# Antibody replacements against a CRM domain-containing protein

The target, a CRM domain-containing protein from Methanosarcinaceae: MEKEKLYQLRSDASKISPILNIGKNGVTETLIEELNKQIKANRLVKVKVLKSAEEGKDLKTIADELAEATRSTLIDVRGRTVVLYR

The starting binder, an antibody Fv: VH: QVELVQSGAEVKKPGESLKISCKGSGYDENEYLIGWVRQAPGKGLEWMGIILIRYLATRYSPSFQGQVTISADKSISTAYLQWSSLKASDTAMYYCATRRLSQSGLQYWGQGTLVTVSS VL: DIALTQPASVSGSPGQSITISCTGTSSDVGDLDGVSWYQQHPGKAPKLMIYDVSKRPSGVSNRFSGSKSGNTASLTISGLQAEDEADYYCSSLNKFTQITVFGGGTKLTVL

Predicted complex (target, then binder):
Amino acid sequence: MEKEKLYQLRSDASKISPILNIGKNGVTETLIEELNKQIKANRLVKVKVLKSAEEGKDLKTIADELAEATRSTLIDVRGRTVVLYR
Amino acid sequence: QVELVQSGAEVKKPGESLKISCKGSGYDENEYLIGWVRQAPGKGLEWMGIILIRYLATRYSPSFQGQVTISADKSISTAYLQWSSLKASDTAMYYCATRRLSQSGLQYWGQGTLVTVSS
Amino acid sequence: DIALTQPASVSGSPGQSITISCTGTSSDVGDLDGVSWYQQHPGKAPKLMIYDVSKRPSGVSNRFSGSKSGNTASLTISGLQAEDEADYYCSSLNKFTQITVFGGGTKLTVL
């Protein structure tokens, strides 16, 4: 991925709101199914990771799981948000 | 102990289909992915793709996208590599190996499956 | 295609230190973010020696070390021994695309 494209996607992501929250149940099959629908429809998607979701997993690991499970590109991890693109 | 056991060697003709397997044990499927790696005779290692078995989610190397199918059966912790129509150029050793989420390394490797496709 | 370039061969004498280089492209984000190194003896599966640039798995000798500077990763083997004679591959996991690539491999000969 070129640096210019990455920075463009991060700029676009600053303009969208989280569409899903990840809470105490963490990453689940049902959540991944819904996230896949949202990514297919919108291509660029933001997810909020609540503090309760970090039971023994850090935000980086959760972000990597989300990207791998949805076959998407990890654009950004900041604040408590994860940005995915497909 | 983590163990990956692959199916036995195959001798096939061009145009035939093939599905080879990799059965895993001793690791947490929530934390590990299964990757497939090709090595043609006398050549280097080539990453083919991975599967996160928990979600049946696959990711392919651009070079192998559309050329093979990676799949799994969650109930028996088994990943598969499949061709619909083999070519002589598919002759190679095929390894499965594990990778942990958030790490770069393919840590545990199967013994390999030799596939020979004779023209 | 992102390519990792390794020398085709390197050689050293017992007790010496040798370094194997792995050079990536500079244009793509995530190149060399997640470097790993593998040792492969003839007829055997590869063995992970280094992951995440510089970390050793349990059971790997501290004679093996990894580093990165700019767009080049390096595997250093100190106190070279006969059993170190093998093929060595670098690999990169892109943290954005999660695509993995291997280098072309380096044959290490112990003289």
């Amino acid at each position: 991925m070129e640096k210019e494209k990455l920075y463009q996607l991060r700029s676009d992501a600053s303009k969208i709101s989280p569409i899903l929250n990840i809470g105490k149940n963490g990453v689940t099959e049902t959540l991944i199914e819904e996230l896949n629908k949202q990514i297919k429809a919108n291509r660029l998607v933001k997810v909020k990771v609540l503090k309760s979701a970090e039971e023994g997993k850090d935000l980086k690991t959760i972000a990597d799981e989300l990207a791998e499970a949805t076959r998407s590109t990890l654009i950004d991890v900041r604040g408590r948000t994860v940005v995915l693109y497909r | 102990q983590v163990e990956l056991v692959q199916s036995g060697a195959e001798v096939k003709k061009p145009g035939e289909s093939l599905k080879i397997s990799c059965k895993g044990s001793g690791y947490d499927e929530n934390e590990y992915l299964i990757g497939w790696v090709r090595q043609a005779p006398g050549k280097g290692l080539e990453w083919m793709g991975i599967i996160l078995i928990r979600y049946l989610a696959t990711r392919y190397s651009p070079s192998f996208q559309g050329q093979v199918t990676i799949s799994a059966d969650k109930s028996i912790s088994t990943a598969y590599l499949q061709w619909s129509s083999l070519k002589a150029s598919d002759t190679a050793m095929y390894y499965c190996a594990t990778r942990r989420l958030s790490q770069s390394g393919l840590q545990y490797w199967g013994q390999g499956t030799l596939v020979t496709v004779s023209s | 295609d992102i390519a990792l370039t390794q020398p085709a061969s390197v050689s050293g004498s017992p007790g010496q230190s040798i370094t194997i280089s792995c050079t990536g492209t500079s244009s793509d984000v995530g190149d060399l973010d997640g470097v790993s190194w593998y040792q492969q003896h003839p007829g055997k599966a590869p063995k992970l020696m280094i992951y995440d640039v510089s970390k050793r798995p349990s059971g790997v000798s501290n004679r093996f070390s990894g580093s990165k500077s700019g767009n080049t990763a390096s595997l250093t083997i100190s106190g070279l021994q006969a059993e170190d004679e093998a093929d060595y591959y670098c690999s990169s996991l892109n943290k954005f695309t999660q695509i993995t690539v291997f280098g072309g491999g380096t044959k290490l000969t112990v003289l």

The site centres on a target helix bearing acidic Asp64, Glu65 and Glu68 beside small Ala69. The heavy chain covers this helix and reaches target Glu29 and Ile32, while the light chain meets the target's N-terminus and the strand containing Leu74.

Numbering is sequential along each chain. All structures and binding outcomes here are computed, not measured. Each mutant is compared with the parent sequence, meaning the best design so far.

## 1. Heavy-chain L33P + light-chain T97E

Heavy-chain Leu33 rests against target Glu68, and light-chain Thr97 grazes target Thr73. Is this mutant better, worse or a tie?

Result: Far worse in prediction, with no reliable pose. Proline may distort CDR-H1, but the two effects cannot be separated.

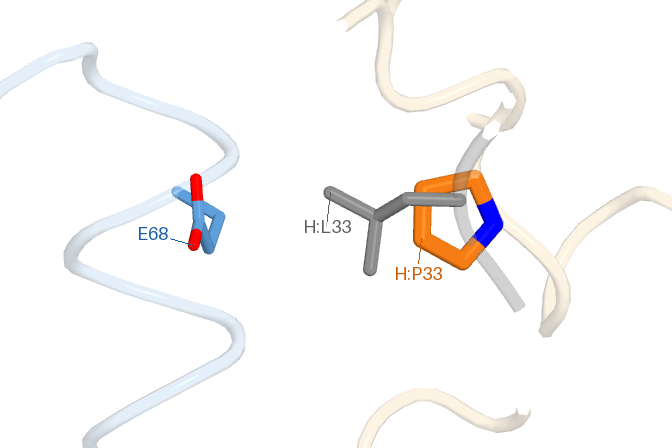
Heavy-chain L33P overlaid on the parent pose near target Glu68, with the old side chain gray, the new orange and target residues blue. The close-ups each come from a single predicted structure, whose polar contacts are dashed; the text follows the consensus of the predictions, so the two can differ.

## 2. Light-chain V29E

In CDR-L1, Val29 touches target Met1, Lys3 and Leu6, sharing a backbone hydrogen bond with Met1. What's the verdict on glutamate?

Result: Favorable, with stronger predicted binding. Glutamate keeps the backbone bond and adds a salt bridge to target Lys3, the likely benefit. V29E is carried forward.

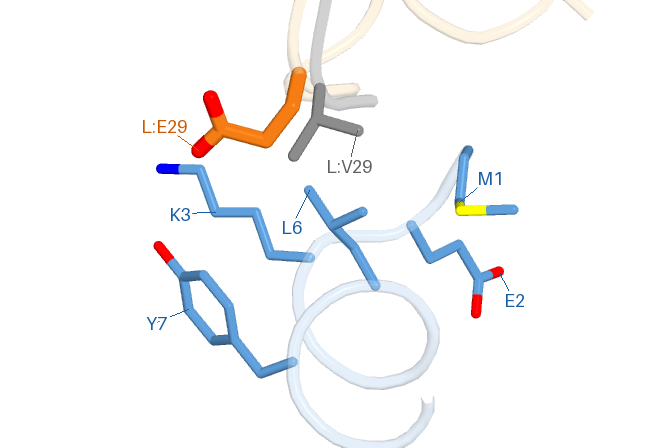
Light-chain V29E beside target Met1, Lys3 and Leu6.

## 3. Heavy-chain Y55N

In CDR-H2, Tyr55 lies against target Glu29, Ile32, Glu65 and Ala69 and hydrogen-bonds to Glu65. Does asparagine improve binding?

Result: No, predicted binding is far worse, and the pose is uncertain. Asparagine is probably too short to span this patch.

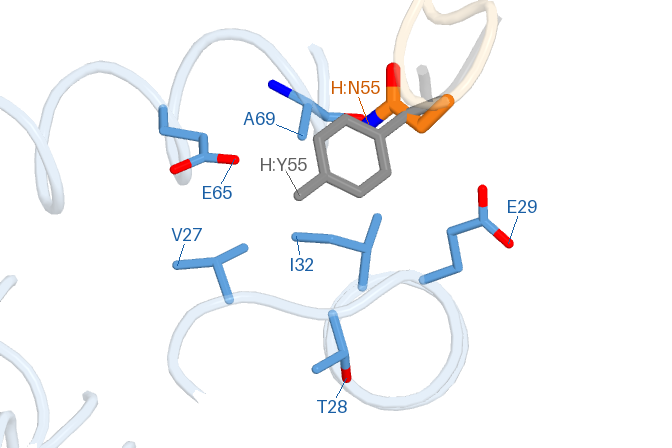
Heavy-chain Y55N overlaid on the parent pose near target Ile32 and Glu65.

## 4. Heavy-chain L33G

Heavy-chain Leu33, which contacts target Glu68, now changes alone. Does glycine hurt binding?

Result: Yes, it badly hurts predicted binding. No dependable pose emerges. Glycine removes the contacting side chain and may also loosen the loop.

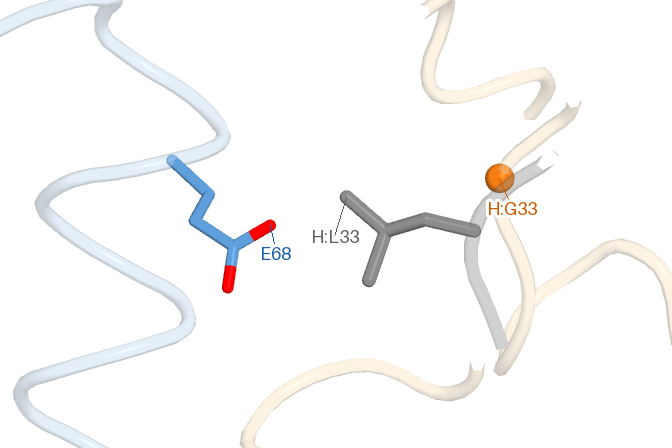
Heavy-chain L33G beside target Glu68.

## 5. Heavy-chain S102Y

In CDR-H3, Ser102 touches target Thr61 and hydrogen-bonds to both Thr61 and Asp64. Is tyrosine better, worse or a tie?

Result: Worse in prediction. Tyrosine contacts target Lys60, Thr61 and Asp64, with a backbone bond to Asp64. Serine's side-chain bonds disappear, as does the salt bridge from light-chain Glu29 to target Lys3, perhaps outweighing the added packing.

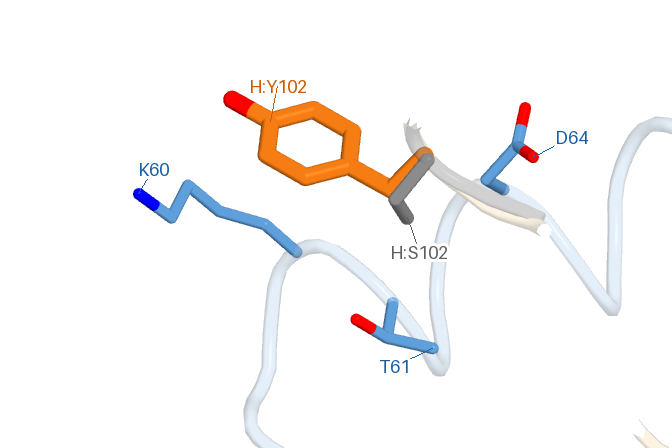
Heavy-chain S102Y beside target Lys60, Thr61 and Asp64.

## 6. Heavy-chain A57H + R59Q

In CDR-H2, Ala57 touches target Ala69. Heavy-chain Arg59 forms a salt bridge with target Glu68, bonds to the backbone of Ala67 and Ser72, and leans on Arg71. What's the verdict on replacing both?

Result: Unfavorable, with far weaker predicted binding and no trustworthy pose. Histidine may crowd the helix, and glutamine cannot form the salt bridge. Either could be responsible.

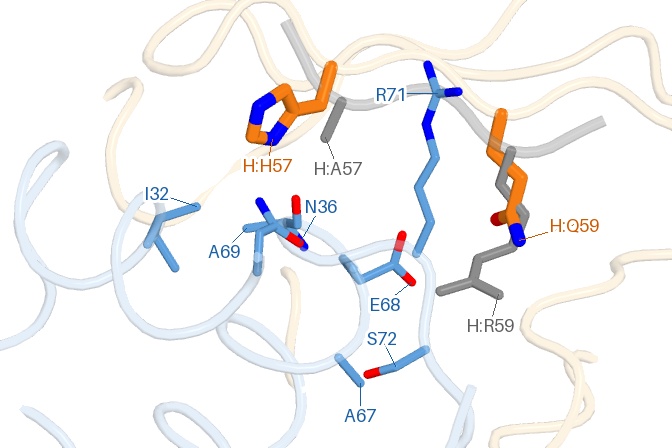
Heavy-chain A57H + R59Q near target Glu68, Ala69 and Arg71.

## 7. Heavy-chain Y55F + S102E

Heavy-chain Tyr55 hydrogen-bonds to target Glu65, and heavy-chain Ser102 to target Thr61 and Asp64. Does this pair of replacements improve binding?

Result: No, predicted binding is far worse. Phenylalanine still covers its patch but loses the hydrogen bond, while glutamate touches target Lys60 and Thr61 and makes a backbone bond to Asp64. Light-chain contacts with target Met1 and Lys3 also drop away. The missing hydroxyl and the extra negative charge near an acidic helix are both plausible causes.

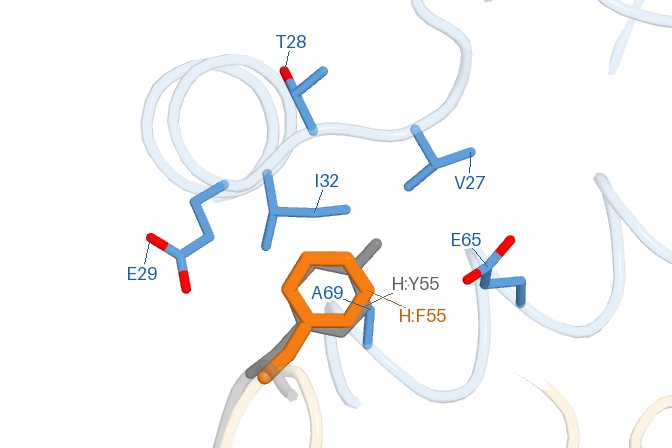
Heavy-chain Y55F beside target Ile32, Glu65 and Ala69.

## 8. Heavy-chain L52V + Y55V

In CDR-H2, Leu52 and Tyr55 both meet target Ala69, with the tyrosine also reaching Glu29, Ile32 and Glu65. Do two valines hurt binding?

Result: Yes, severely in the model, which finds no convincing pose. Valine is hydrophobic but probably lacks the reach needed at one or both positions.

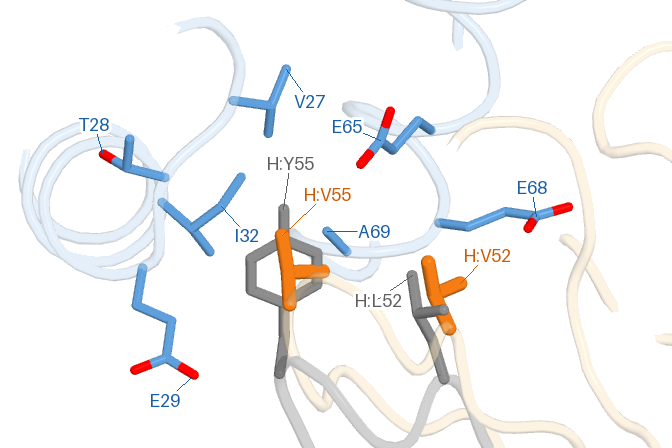
Heavy-chain L52V + Y55V near target Ile32, Glu65 and Ala69.

## 9. Heavy-chain T58P

The backbone of CDR-H2 Thr58 hydrogen-bonds to target Arg71. Is proline better, worse or a tie?

Result: A predicted tie, so the parent sequence stays. Proline only brushes target Arg71, while heavy-chain Leu52 gains contact with target Glu68. The lost bond appears dispensable.

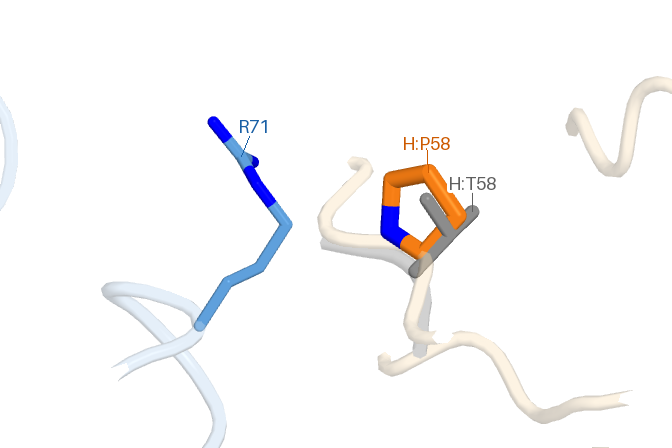
Heavy-chain T58P beside target Arg71.

## 10. Heavy-chain Y55T

Heavy-chain Tyr55 spans the target surface from Ile32 to Glu65. What's the verdict on threonine?

Result: Unfavorable, with far weaker predicted binding and an unresolved pose. A hydroxyl without the long aromatic side chain seems insufficient.

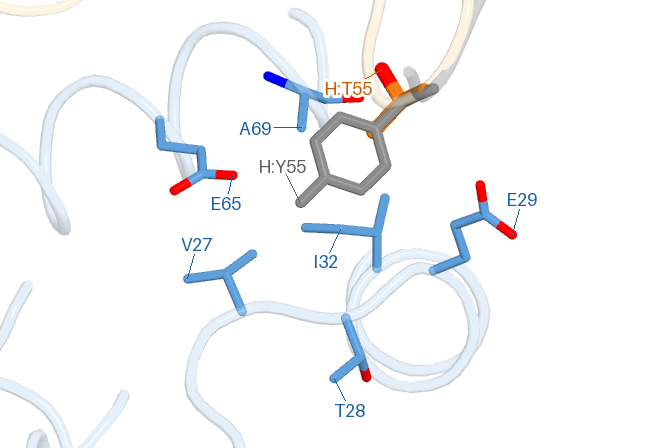
Heavy-chain Y55T overlaid on the parent pose near target Ile32 and Glu65.

## 11. Heavy-chain L101T

In CDR-H3, Leu101 sits against target Glu65 and Glu68. Does threonine improve binding?

Result: No, predicted binding is far worse. Threonine scarcely reaches target Asp64 and Glu65, and heavy-chain Tyr55 loses its packing against that glutamate. Leucine probably fits against the carbon stems of these acidic side chains.

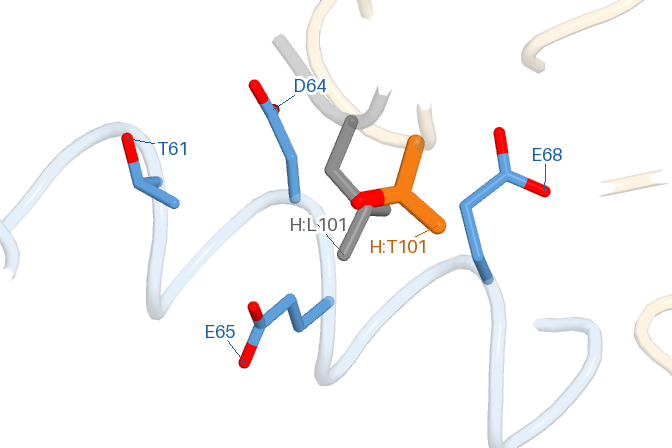
Heavy-chain L101T near target Asp64, Glu65 and Glu68.

## 12. Heavy-chain L52K

Heavy-chain Leu52 touches target Ala69 on the acidic helix. Does lysine hurt binding?

Result: Yes, predicted binding falls sharply, leaving no reliable pose. Despite the acids nearby, lysine may bury its charge in a nonpolar spot.

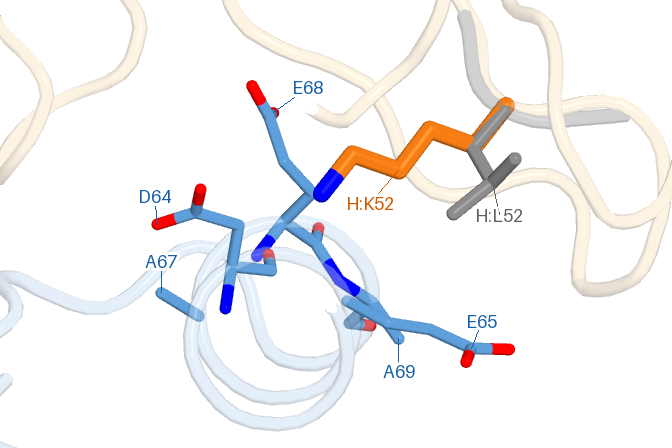
Heavy-chain L52K overlaid on the parent pose near target Glu68 and Ala69.

## 13. Light-chain Q98R

In CDR-L3, Gln98 rests on target Glu68. Is arginine better, worse or a tie?

Result: Better in prediction. Arginine forms salt bridges with target Asp64 and Glu68, and its loop neighbours gain contacts with target Met1 and Leu74. Charge pairing likely outweighs the hydrogen bonds that heavy-chain Ser102 loses. Q98R is carried forward.

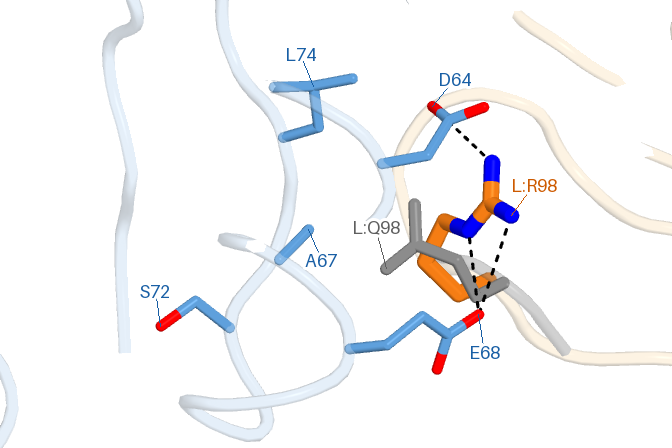
Light-chain Q98R beside target Asp64 and Glu68.

## 14. Heavy-chain S102G + light-chain F96Y

Heavy-chain Ser102 now only touches target Thr61. In CDR-L3, Phe96 contacts target Leu6 and Leu74, sharing a backbone bond with the latter. What's the verdict on this pair?

Result: Favorable, with stronger predicted binding. Tyrosine keeps the backbone bond and adds a hydrogen bond to target Arg10. Target Asp64 gains a bond to the glycine backbone and a salt bridge with heavy-chain Arg99. Either replacement could drive the gain, and both are carried forward.

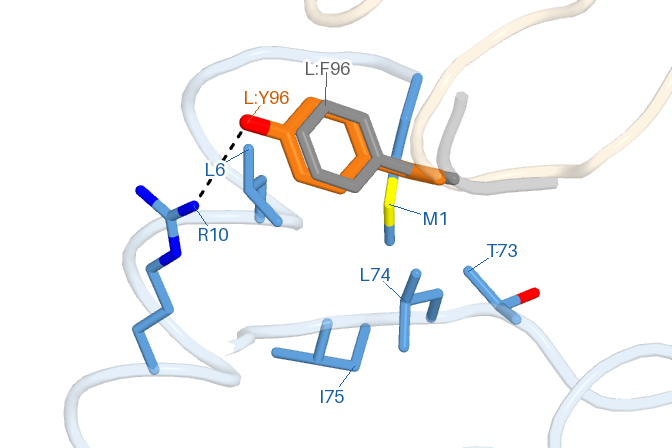
Light-chain F96Y beside target Leu6, Arg10 and Leu74.

## 15. Heavy-chain L101A

Heavy-chain Leu101 now lies against target Asp64 and Glu65. Does alanine improve binding?

Result: No, it makes predicted binding worse. Alanine only skims target Thr61 and Glu65, and heavy-chain Tyr55 loses both its bond and its packing with that glutamate. Again, leucine seems to support the tyrosine's contact.

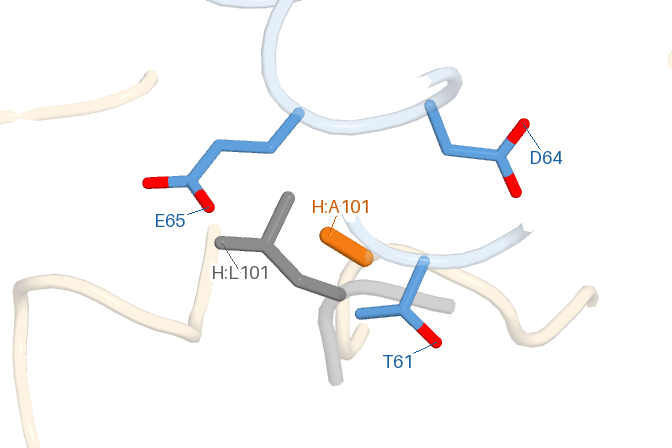
Heavy-chain L101A near target Thr61, Asp64 and Glu65.

## 16. Heavy-chain A57V + light-chain L93K

Heavy-chain Ala57 touches target Ala69, while CDR-L3 Leu93 makes no consistent target contact. Does this pair hurt binding?

Result: Yes, it hurts predicted binding. Yet valine adds contact with target Arg71, and lysine forms a salt bridge with target Asp64. The contacts do not explain the decline, and neither replacement is tested alone.

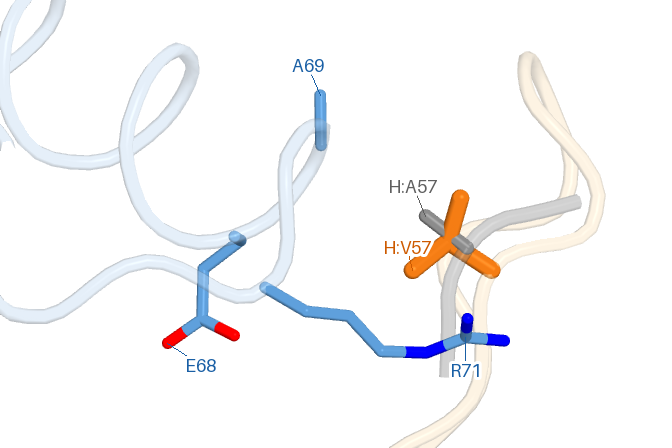
Heavy-chain A57V beside target Ala69 and Arg71.

## 17. Light-chain S27E

In CDR-L1, Ser27 has no lasting contact with the target. Is glutamate better, worse or a tie?

Result: A predicted tie, so the parent sequence stays. Glutamate merely grazes target Met1, Glu2 and Lys3, probably too loosely to matter.

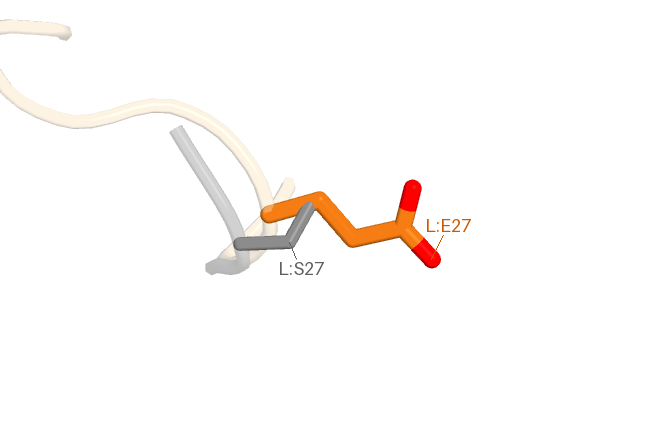
Light-chain S27E, with no target residue near enough to draw.

## What the target wants

The best design in this series is mutant 14, combining light-chain V29E + F96Y + Q98R with heavy-chain S102G. Its predicted binding is far better than that of the start, and its interface is modelled with confidence.

Its sequence: VH: QVELVQSGAEVKKPGESLKISCKGSGYDENEYLIGWVRQAPGKGLEWMGIILIRYLATRYSPSFQGQVTISADKSISTAYLQWSSLKASDTAMYYCATRRLGQSGLQYWGQGTLVTVSS VL: DIALTQPASVSGSPGQSITISCTGTSSDEGDLDGVSWYQQHPGKAPKLMIYDVSKRPSGVSNRFSGSKSGNTASLTISGLQAEDEADYYCSSLNKYTRITVFGGGTKLTVL

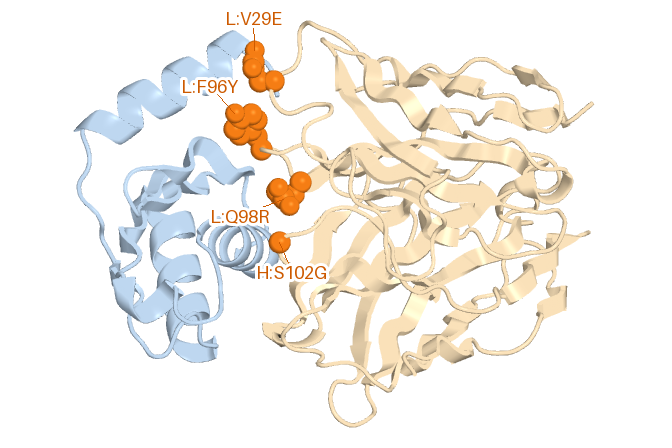
The final complex, with the target pale blue, the binder pale orange and side chains that differ from the start as orange spheres.

The predictions favor a heavy-chain core of Tyr55, Leu33, Leu52 and Leu101 against the target helix. Position 55 appears to need a large ring, possibly with its hydroxyl, and the leucine positions seem to need substantial nonpolar side chains.

Around this core, they favor arginines facing target Asp64 and Glu68. The evidence is direct at light-chain 98, while heavy-chain Arg59 and Arg99 form modelled salt bridges but are never varied alone. Glutamate suits light-chain 29 near target Lys3, although that salt bridge is absent from the final model. Light-chain Tyr96 and heavy-chain Gly102 are favored as a pair.

The predictions argue against shrinking the core residues, putting lysine at heavy-chain 52 or adding bulk at heavy-chain 102. Enlarging heavy-chain Ala57 is also suspect, though tested only in pairs. Even against this acidic helix, positive charge appears to help only where it fits.